The target is a RelE/ParE family toxin of a bacterial type II toxin-antitoxin system.

Target sequence: MSAVDHYAATAGPRVAAGFVDALEAALRHIGQHPRSGSPRFGQELDLPGLRCWGLKRYPYLAFYIEREDHIDLWRVLHSKQDIPAWLQGLAD

Starting nanobody, numbered sequentially: EVQLVESGGGVVQPGGSLRLSCAASGFTLSNDILYWYRQAAGIERELIASIINGGLTLYADSVKGRFTISRDNSENTMYLQMNSLRAEDTGLYYCVKLSRFIRIRSGNFHVWGQGTLVTVSS

Predicted structure:
């Protein structure tokens, strides 16, 4: 925990480069297996169809809805953000 | 239609500064994930800066402390302030946005601008 606190204070560029690779891998997975994502937030917030998938090695979640012929990507959020607040601001 | 148009590139001496702009149309920047990439001739594209949801900014080691990414929501424009420029910063600079509409079969996750050329030479 203490080592993590040290790194968190200086989020380095190496973290930035790896983040996009992890994000692209997550999006690829979601495209291939759209029903594998967790429906937990969608169920808790009454947002039908909403799922999320975690980025490997990063504390981020990609939130999406499967549509007929594409993935509707809503947000990519840090797990410590106020996720309910961010997701509820997207209600059309 | 979603478009990203970069500007502000040019020729500058080592140690100089440039400010790149990325004007967005067809969407509002405030809630999107945005990046700056660069590409030198014969080299793979390099991610150099990003703005993530919640306003967190991330930088590559190669530019940390010299470059600053920012966003002006009233002008729907993202910026890259580039200070203490070096010869290795020469390249084509791209503004990039994470797509919210991902076609399952295409594998295309990002919308790219056309690029603006930065040349650092004496």
């Amino acid at each position: 925990m203490s080592a993590v606190d040290h790194y968190a204070a200086t989020a380095g560029p190496r973290v930035a480069a790896g983040f996009v690779d992890a994000l692209e891998a997550a999006l690829r997975h979601i495209g291939q297996h759209p029903r594998s994502g967790s429906p937990r937030f969608g169920q808790e917030l009454d947002l039908p169809g909403l799922r999320c998938w975690g980025l490997k090695r990063y504390p981020y979640l990609a939130f999406y809805i499967e549509r007929e012929d594409h993935i509707d990507l809503w947000r990519v959020l840090h797990s410590k953000q106020d996720i309910p607040a961010w997701l509820q601001g997207l209600a059309d | 239609e979603v478009q990203l148009v970069e500007s502000g590139g040019g020729v500058v001496q080592p140690g100089g500064s440039l400010r790149l702009s990325c004007a967005a149309s067809g969407f509002t920047l405030s809630n999107d994930i945005l990046y700056w990439y660069r590409q030198a001739a014969g080299i793979e594209r390099e991610l150099i800066a990003s703005i993530i949801n919640g306003g967190l900014t991330l930088y590559a080691d190669s530019v940390k402390g010299r470059f600053t990414i920012s966003r002006d929501n009233s002008e729907n424009t993202m910026y890259l302030q580039m200070n203490s420029l070096r010869a290795e910063d020469t390249g084509l600079y791209y503004c990039v946005k994470l797509s919210r509409f991902i076609r399952i079969r295409s594998g295309n996750f990002h919308v790219w601008g056309q690029g603006t050329l930065v040349t650092v030479s004496s």

All structures and binding effects here are computed, not measured.

Candidate 1 makes the substitutions I102F and R103D in CDR3. I102 rests on target L27 and pairs backbones with target I71, while R103 forms a salt bridge with target D69. The score shows little difference, so the starting design remains the incumbent. F102 keeps both contacts and adds packing against target I71, but D103 loses the bridge. The effects may cancel, or both may be small.

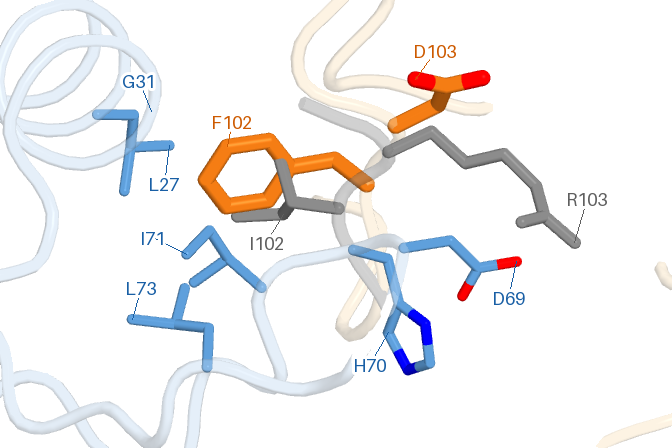
I102F and R103D near target L27, D69 and I71, with old side chains gray, new ones orange and target residues blue. Throughout, dashed lines are the polar contacts of just the one model drawn; only those that persist from model to model count as bonds in the text.

Candidate 2 pairs Y35M in CDR1 with I104F in CDR3. Y35 lies against target V20, and I104 only grazes target G31 and D69. In silico it is level with the incumbent, which stays. F104 settles against target P34, E66 and D69 through I71, a gain possibly offset as M35 nearly leaves target V20 and binder R103 loses its salt bridge.

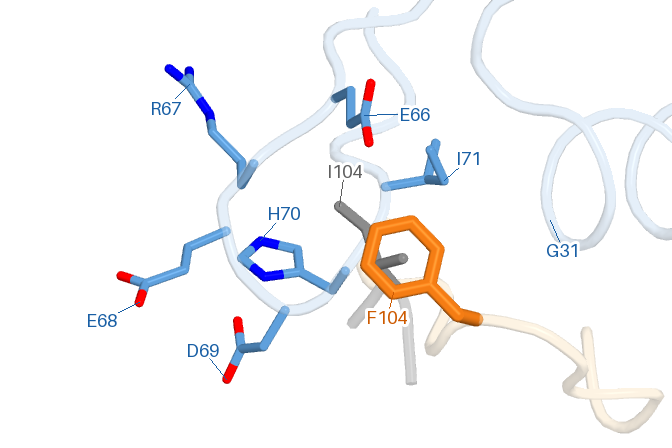
I104F beside target E66, D69, H70 and I71.

Candidate 3 carries N31E, at a CDR1 position touching target R75. The calculation has no preference, and the substitution is dropped. Despite its complementary charge, E31 hardly contacts the arginine and forms no salt bridge.

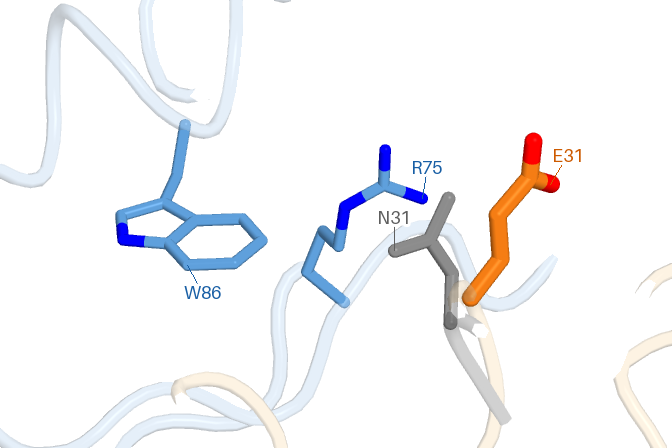
N31E with target R75 and W86.

Candidate 4 introduces L98Y and S99H in CDR3, where L98 sits against target L23 and L73 and S99 brushes the latter. It underperforms in silico and is set aside. No reliable pose emerges, so crowding by the larger rings is only a guess.

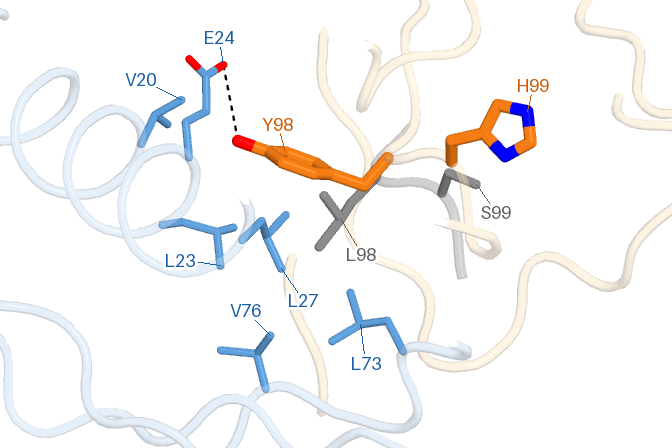
L98Y and S99H near target L23, L27 and L73.

Candidate 5 combines N53D in CDR2 with R100T in CDR3. N53 touches target V76 and L77 and hydrogen-bonds to the V76 backbone and Q81. R100 pairs backbones with target L73 but lies near the like charge of target R75. By the score this is roughly a tie, and the incumbent holds. D53 keeps the bond to target V76, loses that to Q81 and meets R75 without a salt bridge. T100 preserves the backbone pairing, which apparently needs no arginine.

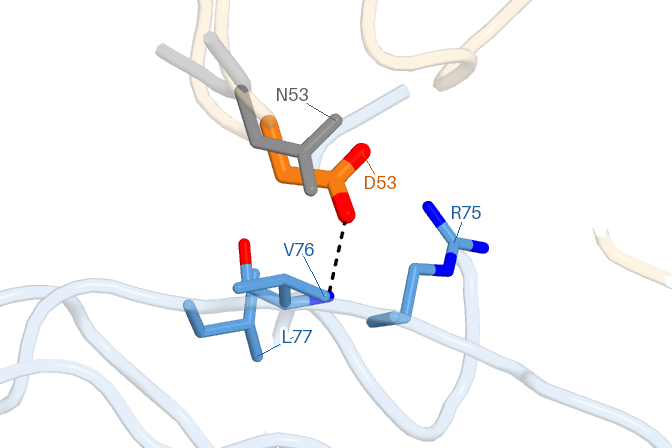
N53D against target R75, V76 and L77.

Candidate 6 makes Y59S in CDR2 and I104L. Both old residues are peripheral, Y59 skimming target A16 and I104 target G31 and D69. The calculation is indifferent, and neither is kept. S59 has no lasting contact, while L104 nestles against target G31 and I71. Extra hydrophobic contact here again seems to add little.

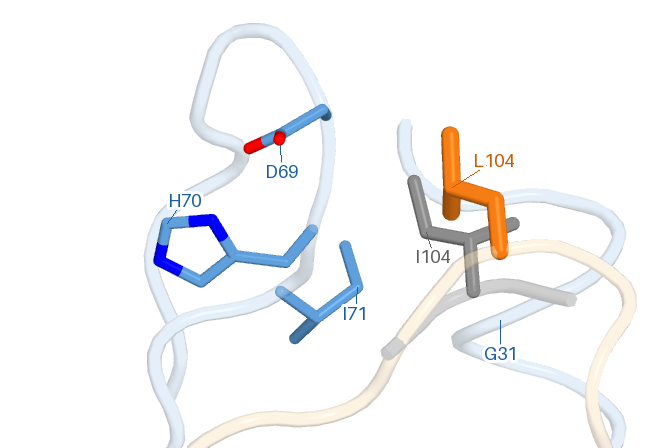
I104L near target G31 and I71.

Candidate 7 has N53R alone, replacing the asparagine bonded to the target V76 backbone. It is inferior by the score and is not kept. Its placement is uncertain, but a long cation plausibly fits poorly beside target R75.

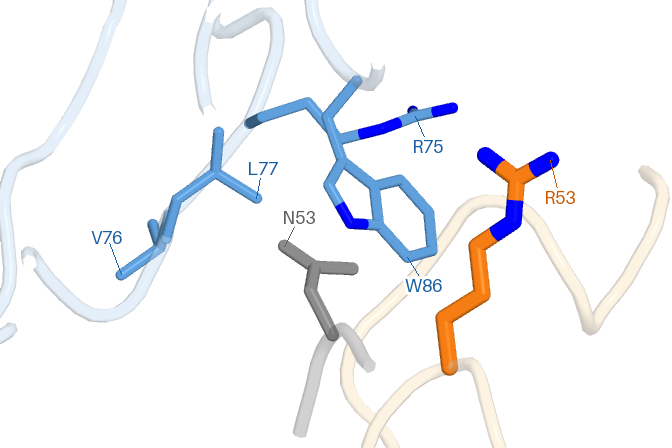
N53R laid onto the incumbent's pose, near target R75, V76, L77 and W86.

Candidate 8 joins I52L in CDR2 to I104R. I52 packs against target F19 and Y60, while I104 scarcely reaches target G31 and D69. The calculation favors the pair, which becomes the incumbent. L52 keeps both aromatic partners. R104 forms a salt bridge with target E66 and hydrogen-bonds to the target backbone at R67 and E68, although binder R103 loses its bridge. This polar network is the likelier source of the gain, but neither substitution is tested alone.

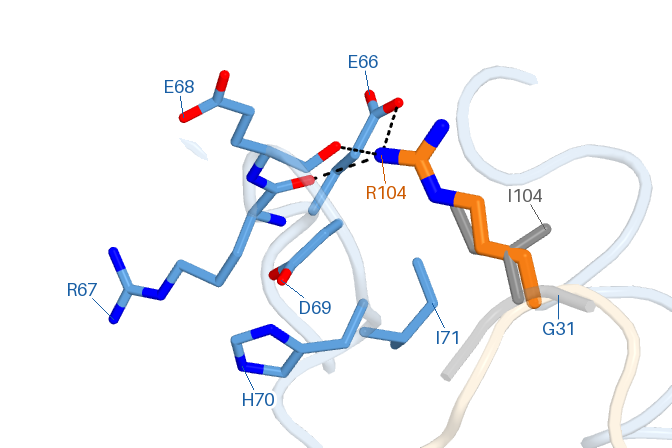
I104R beside target E66, R67 and E68.

Candidate 9 applies L52P and R104K, replacing the leucine on target F19 and Y60 and the arginine on target E66 through E68. It is far inferior by the score and is discarded. K104 retains the salt bridge without the backbone bonds, P52 makes no stable contact, and binder N53 loses its hold on target V76. Proline may distort CDR2, though the lysine could share the blame.

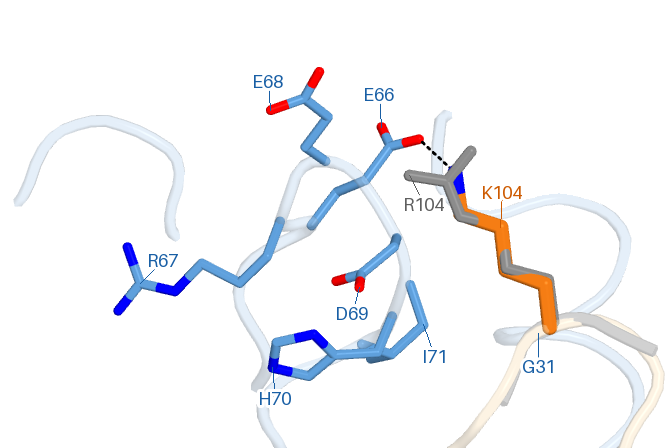
R104K near target E66, R67, E68 and I71.

Candidate 10 makes R104L and F109L in CDR3. R104 bridges to target E66, and F109 covers E24, L27 and R28 on a target helix. The pair underperforms in silico, so the incumbent stays. L104 trades the polar network for packing against target G31, D69 and I71, and L109 no longer reaches target L27. Either loss could account for the result.

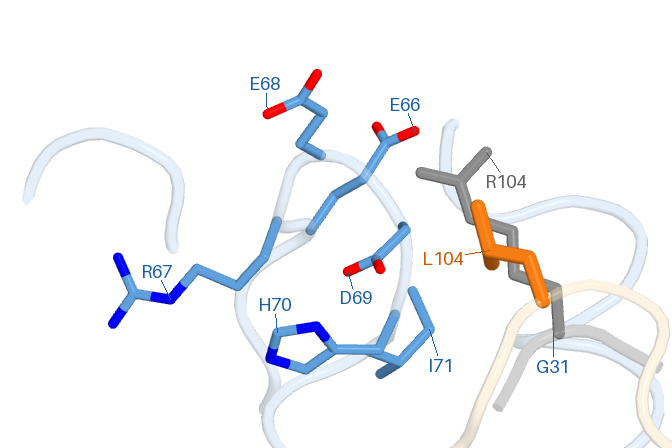
R104L among target G31, E66, D69 and I71.

Candidate 11 carries N53I and Y59L. N53 bonds to the target V76 backbone, whereas Y59 only brushes target A16. The calculation strongly disfavors it, and it is dropped. I53 touches target R75, L77 and W86, but its side chain cannot hydrogen-bond. Since L59 remains peripheral, that missing bond is the more probable cause.

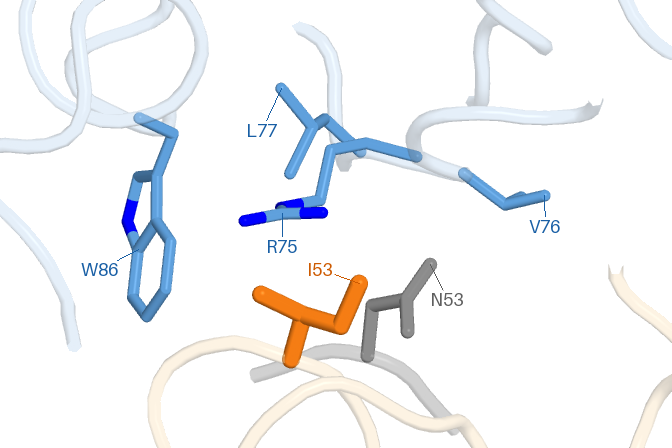
N53I with target R75, V76, L77 and W86.

Candidate 12 introduces L58K in CDR2, where the leucine lies on target A16 and F19. It falls far below the incumbent in silico and is not kept. No dependable pose is found, though burying a charge on this nonpolar patch would probably be costly.

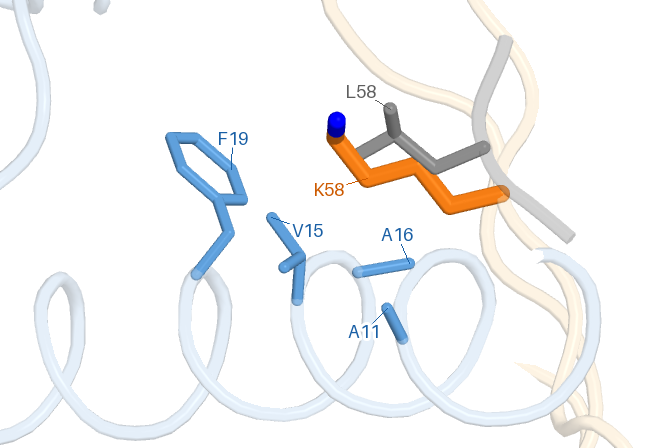
L58K near target A16 and F19.

Candidate 13 makes G54D in CDR2, where glycine has only faint contact with target Q81 and W86. It is superior by the score and becomes the incumbent. D54 packs against both and hydrogen-bonds to target Q81, apparently filling unused space. Nearby, the binder S30 backbone bonds to target R75, while binder N31 and N53 lose some packing.

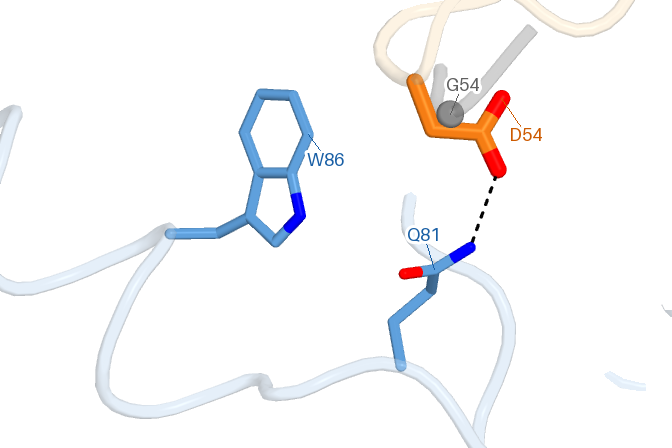
G54D beside target Q81 and W86.

Candidate 14 combines F101R and H110Y in CDR3. F101 rests on target H70, and H110 touches and hydrogen-bonds to target E24. The calculation disfavors the pair, leaving the incumbent in place. Both new residues keep those partners, and R101 adds a hydrogen bond, so local contacts do not explain the drop. Losses elsewhere, at target R75 and W86, may contribute.

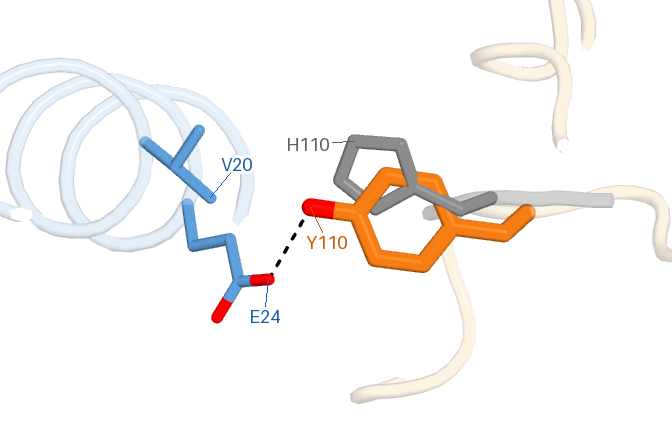
H110Y near target V20 and E24.

Candidate 15 repeats N53D and R100T on the current incumbent. Here N53 touches target R75 and bonds to the V76 backbone, while R100 pairs with target L73, still close to R75. It outperforms the incumbent in silico and replaces it. D53 now forms a salt bridge with target R75, T100 removes a repelling charge, and the bonds to the target backbone persist. Better charge matching is the likely reason, with the credit unresolved between the two. The earlier tie suggests that the benefit depends on substitutions adopted since.

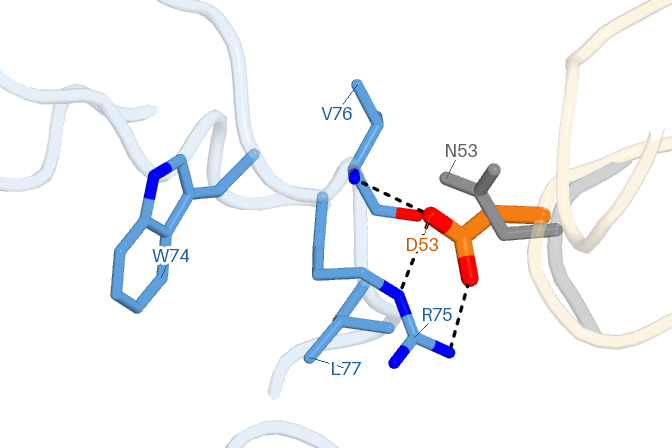
N53D with target W74, R75, V76 and L77.

Candidate 16 has F109N, replacing the ring that spans target E24, L27 and R28. The score rates it inferior, and the incumbent stands. N109 makes no persistent contact, suggesting that this helix face needs a large nonpolar partner.

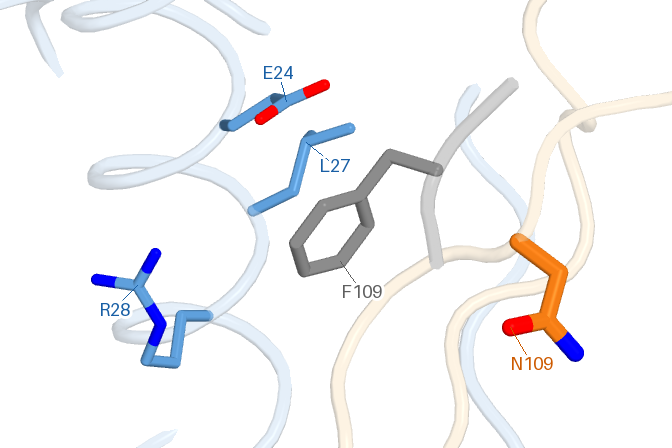
F109N near target E24, L27 and R28.

The best design is candidate 15, carrying I52L, N53D, G54D, R100T and I104R. It is far superior to the start by the score, although its predicted interface is only moderately confident.

Final sequence: EVQLVESGGGVVQPGGSLRLSCAASGFTLSNDILYWYRQAAGIERELIASILDDGLTLYADSVKGRFTISRDNSENTMYLQMNSLRAEDTGLYYCVKLSTFIRRRSGNFHVWGQGTLVTVSS

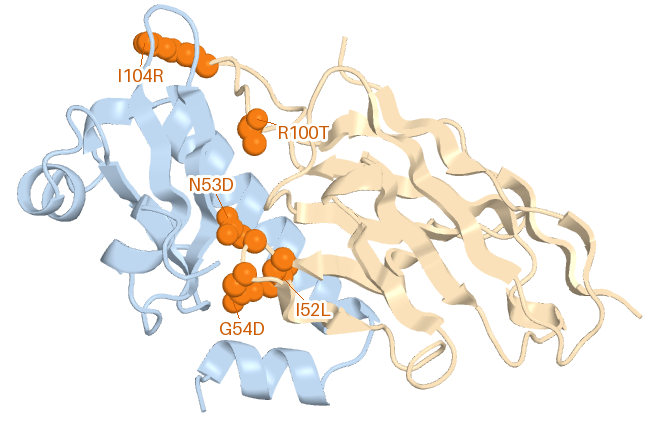
The final complex, with the target pale blue, the binder pale orange and side chains that differ from the start as orange spheres.

The predictions favor a binder that combines hydrophobic packing with well-placed charges. Binder L52 covers target F19 and Y60, with L58 nearby; binder L98 meets target L23, L27 and L73; and aromatic F109 spans target E24, L27 and R28. Binder T100 and I102 pair backbones with the target strand at L73 and I71.

Among polar residues, the calculation prefers arginine at binder 104 for target E66 and the adjoining backbone, and aspartate at binder 54 for target Q81. In that setting it also favors D53 together with uncharged T100 around target R75. It disfavors arginine at binder 53, lysine at 58 and asparagine at 109. Proline at 52, isoleucine at 53, rings at 98 and 99, R104L with F109L, and F101R with H110Y also look best avoided, though that evidence comes only from paired substitutions.